Nanobody variants against a DUF2384 domain-containing protein

The starting design is a 119-residue nanobody set against a largely helical face of a DUF2384 domain-containing protein from Pseudomonadota. Every structure and binding effect here is computed, and none is measured.

Target sequence: MDLRWTAFAAICHEEFHRCAFPAELVAACGGHEDIAWATYFHLRGDALAWLSREVPALDGDTPESLLGADQADAVRHCLWSMPC

Starting nanobody: QLQLVESGGGLVQAGGSLRLSCTASGRVHVMGWFRQGPGKEREFVALIFWEKDKTYYADSVKGRFTISRDNAKNTLYLQMNSLKSEDTAVYYCAALELGYNFQNSKVYWGKGTRVTVSS

The predicted pose of the binder on its target:
């Protein structure tokens, strides 16, 4: 984990108060708060659905399957690669 | 091309204080401190968003460490109070120059300054 992810997650955290389902999203992210903040930042109301979606940037895996397989950094990389 | 020069490390007794400094040679958007203890991985300590003067801390240092900056001197500081033996590490300054997105950002690292906390 480097300064790029840490700074990005901090920006996402500032907007997370707008999320109407924060506890549900954190739980869906396997307790990874930084990933929940980033997912909401990019996906907003679609955040929970995106976690179950087959994502091309993840070679067709779902974010939730990678989180369950202890591959959280792959999900982080996908999220910080999205356009701001 | 951006250069970071740390200073202020040294030997200090537990409960003591130290102030680390890091001077950047050019414009930065985010600066922060990381540390690597003996036999441990490098870990986040604190960061500051340069223009907004907004700060974030690792839980292990909250209330004891204060990150700050002096815009006129282009210098980052870390005030470390109530030092513990587990704070012993090489402390690295880091700076972020933002690009189109965070993945296109450039990260620069200092060479580090050693802090040893004796009991």
């Amino acid at each position: 984990m480097d300064l790029r992810w840490t700074a990005f997650a901090a920006i996402c955290h500032e907007e997370f108060h707008r999320c109407a389902f924060p506890a549900e999203l954190v739980a869906a992210c396997g307790g990874h708060e930084d990933i929940a903040w980033a997912t909401y930042f990019h996906l907003r109301g679609d955040a929970l659905a995106w976690l179950s979606r087959e994502v091309p940037a993840l070679d067709g895996d779902t974010p939730e399957s990678l989180l369950g397989a202890d591959q959280a950094d792959a999900v982080r990389h996908c999220l910080w690669s999205m356009p701001c | 091309q951006l250069q970071l020069v740390e200073s202020g490390g040294g030997l200090v007794q537990a409960g003591g204080s130290l102030r680390l400094s890091c001077t950047a040679s050019g414009r930065v958007h985010v600066m922060g401190w990381f540390r690597q203890g003996p036999g441990k991985e490098r870990e986040f300590v604190a960061l500051i968003f340069w223009e907004k003067d907004k700060t974030y801390y690792a839980d292990s240092v909250k209330g004891r460490f204060t990150i700050s900056r002096d815009n006129a001197k282009n210098t980052l500081y870390l005030q470390m109070n109530s030092l513990k033996s587990e704070d012993t590490a090489v402390y690295y300054c880091a700076a972020l120059e933002l690009g189109y997105n965070f993945q296109n950002s450039k990260v620069y690292w200092g060479k580090g300054t050693r802090v040893t906390v004796s009991s």

Numbering is sequential along each chain, with no antibody scheme, and residues are the nanobody's unless assigned to the target. Framework residues Phe34, Phe44 and Leu47 cover target Leu3 and Thr6. Val30 and Phe49 lie against the patch formed by target Ala7, Ala10 and Ile11, while Lys54 and Tyr56 meet target Glu14. In the third binding loop, CDR3, Leu96 and Val107 rest on target Leu3 and Arg4, Phe102 touches target Ala7, Phe8 and Ile11, and Gln103 hydrogen-bonds to target His77 and Ser81.

Phe49Leu leaves the modelled interface about level with the start. The ring touches target Ala7, Ala10 and Ile11, whereas the smaller leucine reaches only Ile11. CDR3 contacts also shift, including a new backbone hydrogen bond from Phe102 to target Trp80, which may offset the loss. The start remains the current lead.

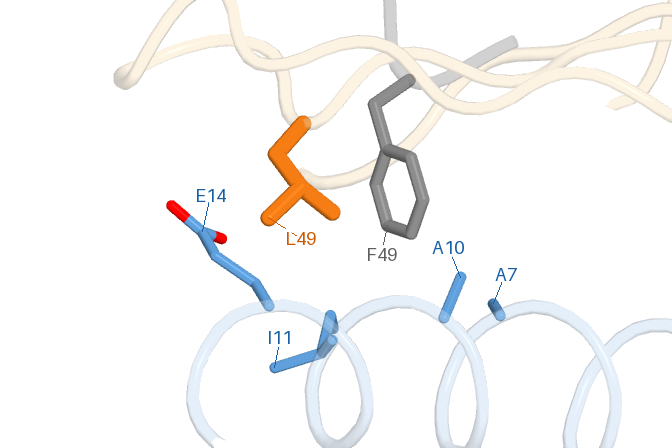
Phe49Leu beside target Ala7, Ala10 and Ile11, with the old side chain gray, the new one orange and target residues blue. Here and below, any dashes link polar atoms that lie close in one sampled model; the description keeps to bonds found in a majority of the models.

With Phe102Thr, the modelled interface holds roughly steady, and the swap is not kept. A small polar side chain replaces the ring lying on target Ala7, Phe8 and Ile11. The variant cannot be placed reliably, so contacts do not explain this tolerance.

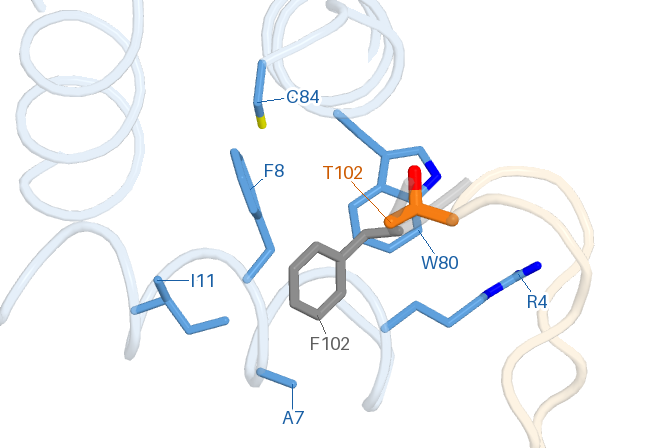
Phe102Thr near target Ala7, Phe8 and Ile11.

Phe102Leu improves the modelled interface. Leucine keeps target Phe8 and trades target Ala7 and Ile11 for Trp80. Next door, Gln103 gives up its hydrogen bonds to target His77 and Ser81 for one to the backbone of target Trp80. A compact hydrophobic side chain may seat the loop better against these aromatic rings. This variant becomes the current lead.

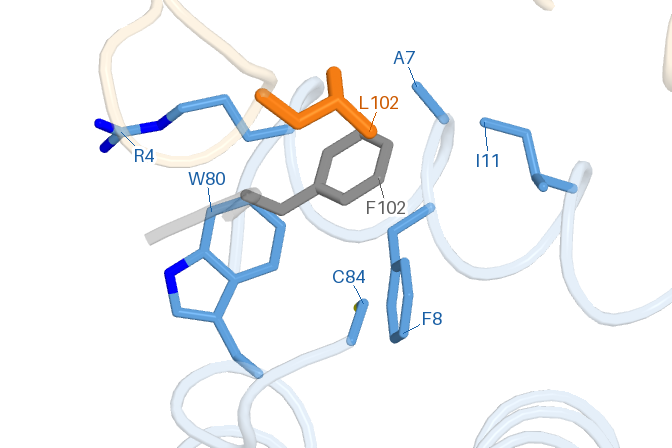
Phe102Leu near target Phe8, Ile11 and Trp80.

The modelled interface deteriorates sharply with Leu47Ser. Leucine covers target Leu3 and Thr6, and the variant has no dependable pose. Serine is probably too short and polar to bury that surface, and Leu47 stays.

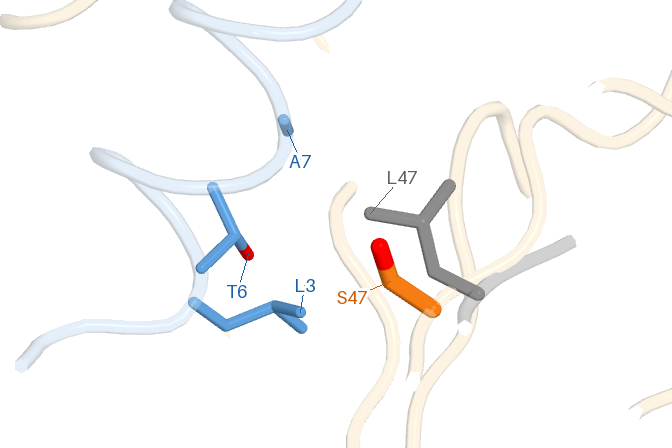
Leu47Ser beside target Leu3, Thr6 and Ala7.

Leu96Trp also brings a large deterioration in the modelled interface. Leucine sits at the base of CDR3 against target Leu3 and Arg4. The much bulkier tryptophan may not fit there, though its placement is too uncertain to show a clash.

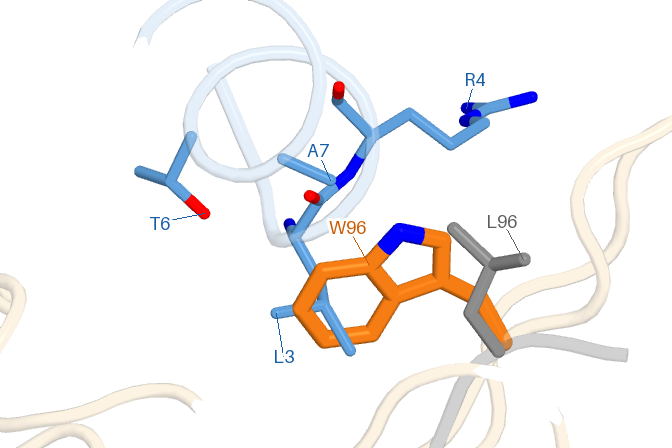
Leu96Trp laid onto the earlier design's pose, near target Leu3 and Arg4.

Under Leu47Trp/Ala95Val/Leu96Asp/Leu102Phe, the modelled interface deteriorates severely, and no reliable pose emerges. Leu47 and Leu96 both cover target Leu3, which Ala95 only grazes, so added bulk and charge plausibly disturb that cluster. The variant also undoes the earlier swap at 102, and no single change can be blamed.

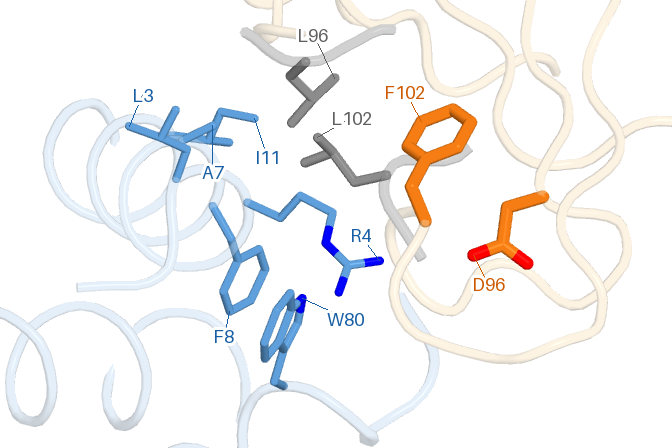
Leu102Phe and Leu96Asp with target Leu3, Arg4, Phe8 and Trp80.

Lys54Val/Tyr56Arg/Leu96Pro/Val107Ile makes the modelled interface deteriorate greatly. It removes the tyrosine that hydrogen-bonds to target Glu14 and alters two residues resting on target Leu3 and Arg4. Proline could also distort the base of CDR3, but without a trustworthy pose the cause stays open.

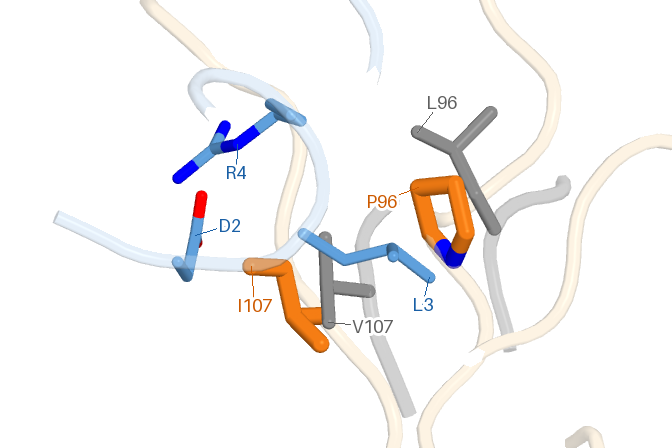
Val107Ile and Leu96Pro laid onto the earlier design's pose, beside target Asp2, Leu3 and Arg4.

Gln103Arg makes little difference to the modelled interface. Arginine keeps the packing and backbone hydrogen bond at target Trp80 and adds a bond to the backbone of target Met82. That extra bond brings no clear predicted gain, so the current lead keeps glutamine.

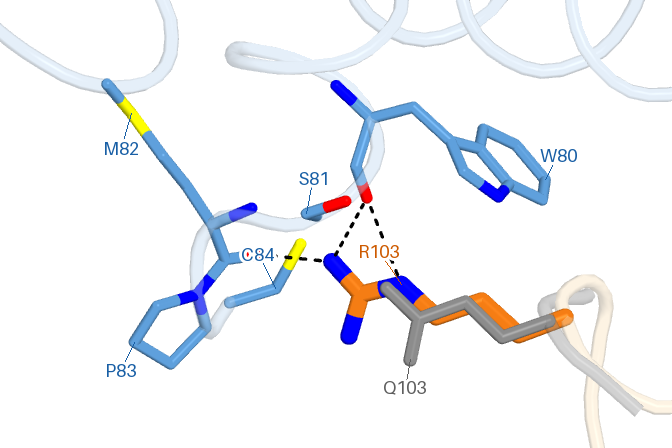
Gln103Arg alongside target Trp80, Ser81 and Met82.

After Glu97Arg, the modelled interface is essentially unchanged. Neither side chain makes a lasting contact with the target, which probably explains why even a charge reversal is tolerated. The swap is set aside.

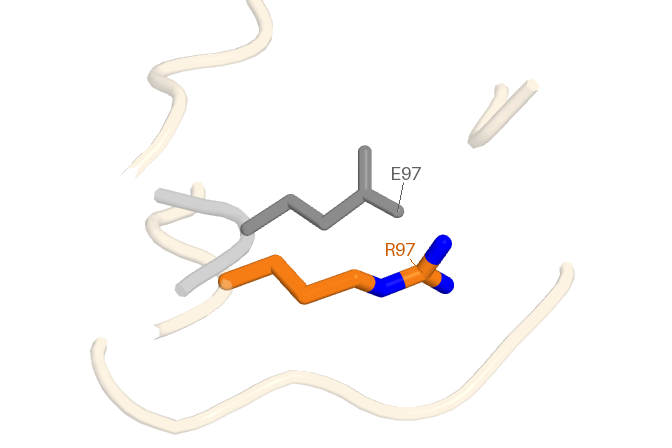
Glu97Arg, with no target residue close enough to draw.

The modelled interface improves with Val107Leu. Leucine retains valine's contacts with target Leu3 and Arg4 and extends to target Asp2, so its extra length appears to cover more of the start of the helix. The current lead now carries Phe102Leu/Val107Leu.

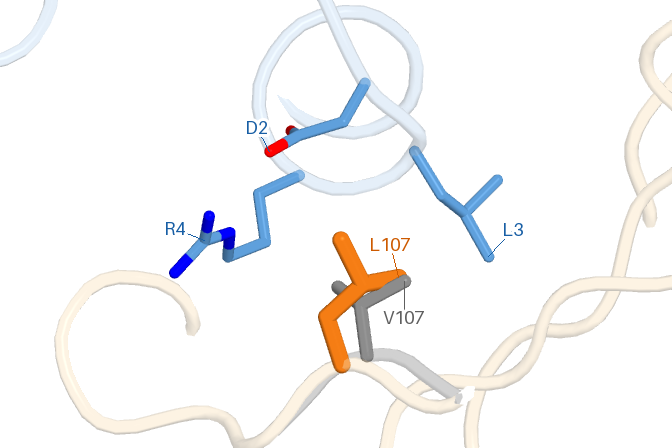
Val107Leu beside target Asp2, Leu3 and Arg4.

Val30Tyr/Tyr56Leu/Leu96Asp/Leu107Lys causes a steep deterioration in the modelled interface and leaves the pose unresolved. Val30, Leu96 and Leu107 all touch target Leu3 in the current lead, and a large ring and two charges are likely poor neighbours for it. The Tyr56 hydroxyl that bonds to target Glu14 goes too, so the effects cannot be separated.

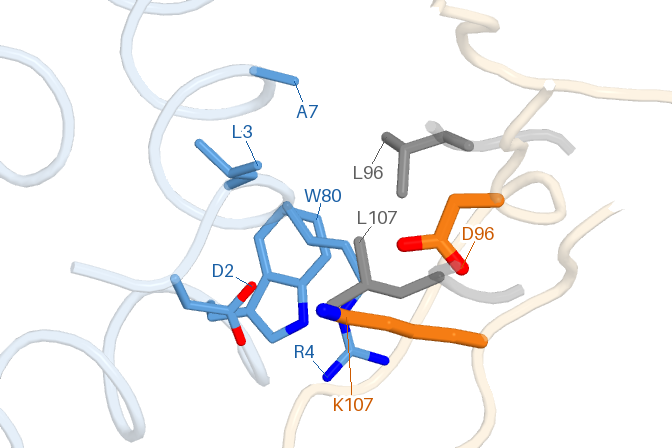
Leu107Lys and Leu96Asp near target Asp2, Leu3 and Arg4.

Lys54Thr leaves the modelled interface much as it is. Threonine, like lysine, only brushes target Glu14, so the positive charge seems to contribute little here. The current lead stands.

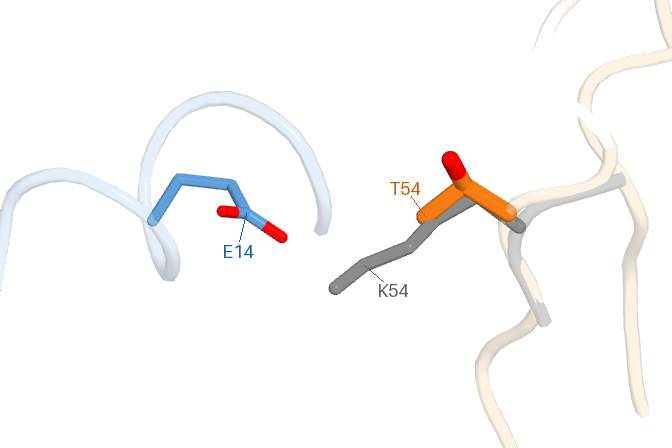
Lys54Thr next to target Glu14.

With Lys54Thr/Tyr56Leu/Gln103Lys/Ser105Glu, the modelled interface improves. Leu56 keeps target Ala10 and gains target Trp37, but gives up tyrosine's hold on target Glu14. That glutamate now takes a hydrogen bond from Thr54 and forms a salt bridge with the unchanged Lys52. Lys103 bonds to the backbone of target Met82 as well as Trp80, while Glu105, like serine, hardly meets target Arg4.

Since Lys54Thr alone is neutral, removing the tyrosine may be what lets Thr54 and Lys52 reach the glutamate. The gain belongs to the group, however, and all four swaps enter the current lead.

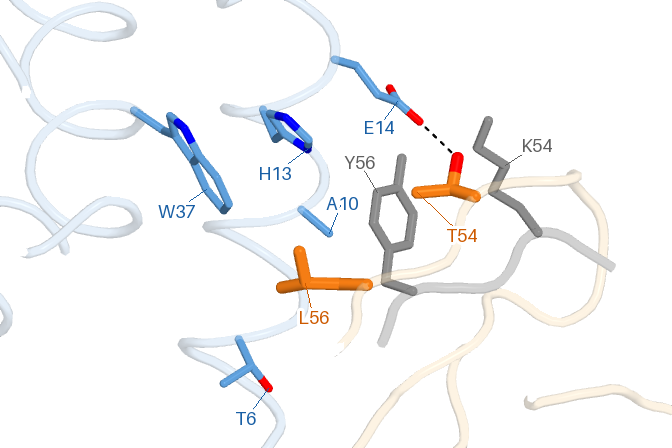
Tyr56Leu and Lys54Thr with target Ala10, Glu14 and Trp37.

Lys103Met makes the modelled interface deteriorate. Methionine still lies against target Trp80 but cannot donate hydrogen bonds to the backbone carbonyls of target Trp80 and Met82. Losing them is the likely cost.

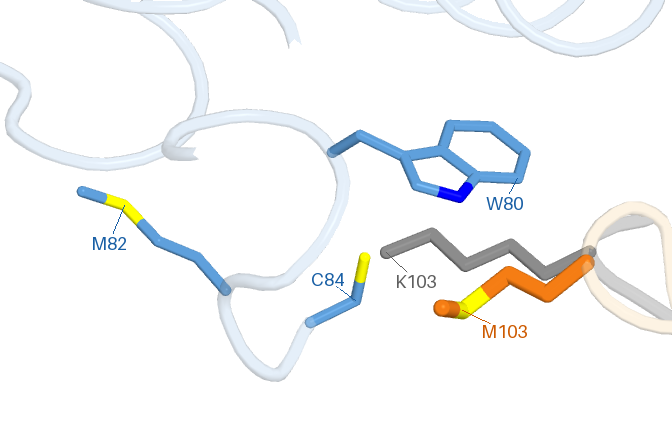
Lys103Met beside target Trp80, Met82 and Cys84.

The modelled interface deteriorates markedly with Lys52Thr/Leu96Met/Leu102Phe/Leu107Asp. Thr52 loses the salt bridge to target Glu14, and Asp107 leaves target Leu3 for Arg4 while placing its negative charge near target Asp2. Met96 preserves leucine's contacts, and Phe102 touches more of the target than Leu102 does. The lost charge pair, new repulsion and thinner cover on target Leu3 are plausible causes, though none is isolated.

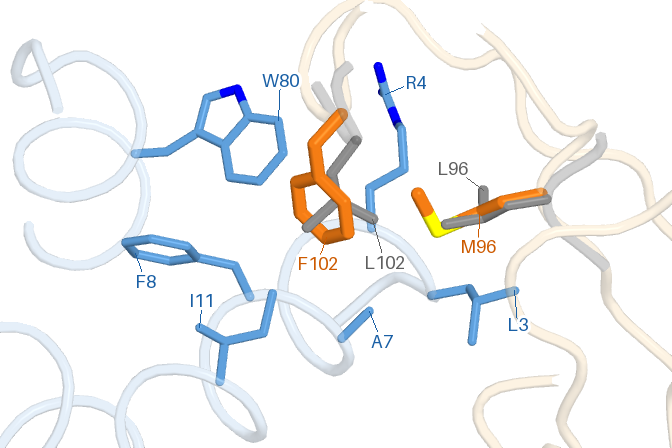
Leu102Phe and Leu96Met with target Leu3, Arg4, Phe8 and Trp80.

With Lys103Val, the modelled interface again deteriorates. Valine touches target Trp80 but loses both backbone hydrogen bonds. Two differently shaped nonpolar residues now fall short, suggesting that this position needs a donor. Lysine stays.

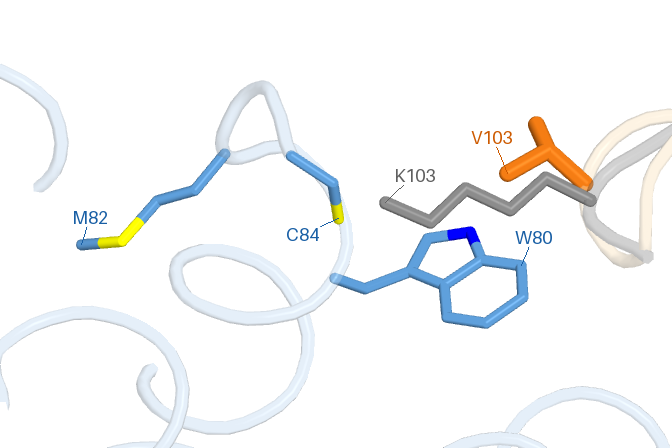
Lys103Val beside target Trp80, Met82 and Cys84.

Phe49Ile produces a large deterioration in the modelled interface. Isoleucine keeps target Ile11 but loses target Ala7, and Phe34 slips away from target Asp2. Leucine at 49 also reaches only target Ile11 yet is tolerated in the starting design, so the lost contact is an incomplete explanation. Isoleucine's branching near the backbone, or the changed neighbours, may matter.

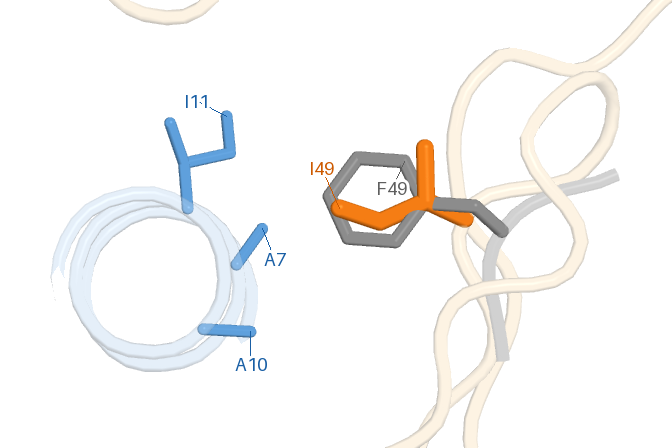
Phe49Ile near target Ala7, Ala10 and Ile11.

Under Lys52Ser/Thr54Ser/Leu56Tyr/Glu105Ser, the modelled interface deteriorates. The serines at 52 and 54 lose hold of target Glu14, and position 105 stays peripheral. Tyr56 hydrogen-bonds to target Glu14 and the backbone of target Ala10, but trades target Trp37 for His13. Its bonds apparently do not make up for the losses, and the current lead is retained.

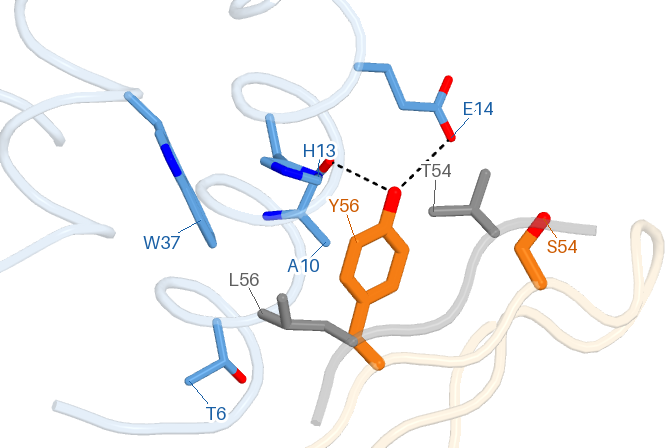
Leu56Tyr and Thr54Ser with target Ala10, His13, Glu14 and Trp37.

The best design overall carries Lys54Thr/Tyr56Leu/Phe102Leu/Gln103Lys/Ser105Glu/Val107Leu. Its modelled interface is greatly improved over the start, and its pose is predicted with confidence.

Final nanobody: QLQLVESGGGLVQAGGSLRLSCTASGRVHVMGWFRQGPGKEREFVALIFWEKDTTLYADSVKGRFTISRDNAKNTLYLQMNSLKSEDTAVYYCAALELGYNLKNEKLYWGKGTRVTVSS

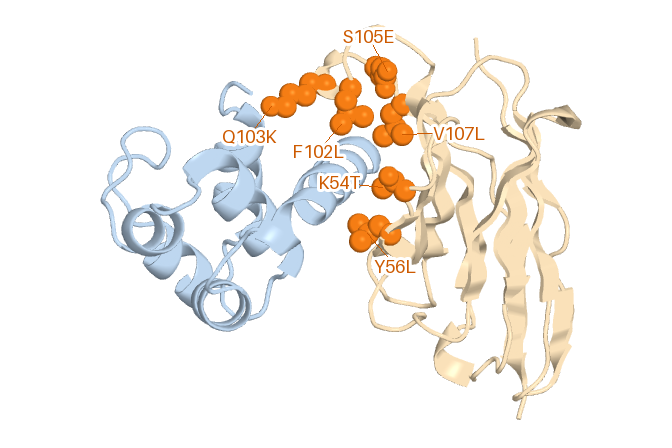
The final complex, with the target pale blue, the nanobody pale orange and side chains that differ from the start as orange spheres.

Against this target, the predictions favor a hydrophobic enclosure for target Leu3, built from Val30, Phe34 and leucines at 47, 96 and 107. Further along the helix they favor Phe49 over target Ala7 and Ile11, and Leu102 against target Ala7 and Phe8. Lys52 and Thr54 at target Glu14, with Leu56 on target Ala10 and Trp37, are supported as a set. Position 103 does best with a long hydrogen-bond donor, such as lysine, facing the backbone of target Trp80 and Met82.

The predictions argue against serine at 47, isoleucine at 49, tryptophan at 96 and nonpolar side chains at 103. On the weaker evidence of combined swaps, they also discourage charges at 96 and 107, including an acid beside target Asp2.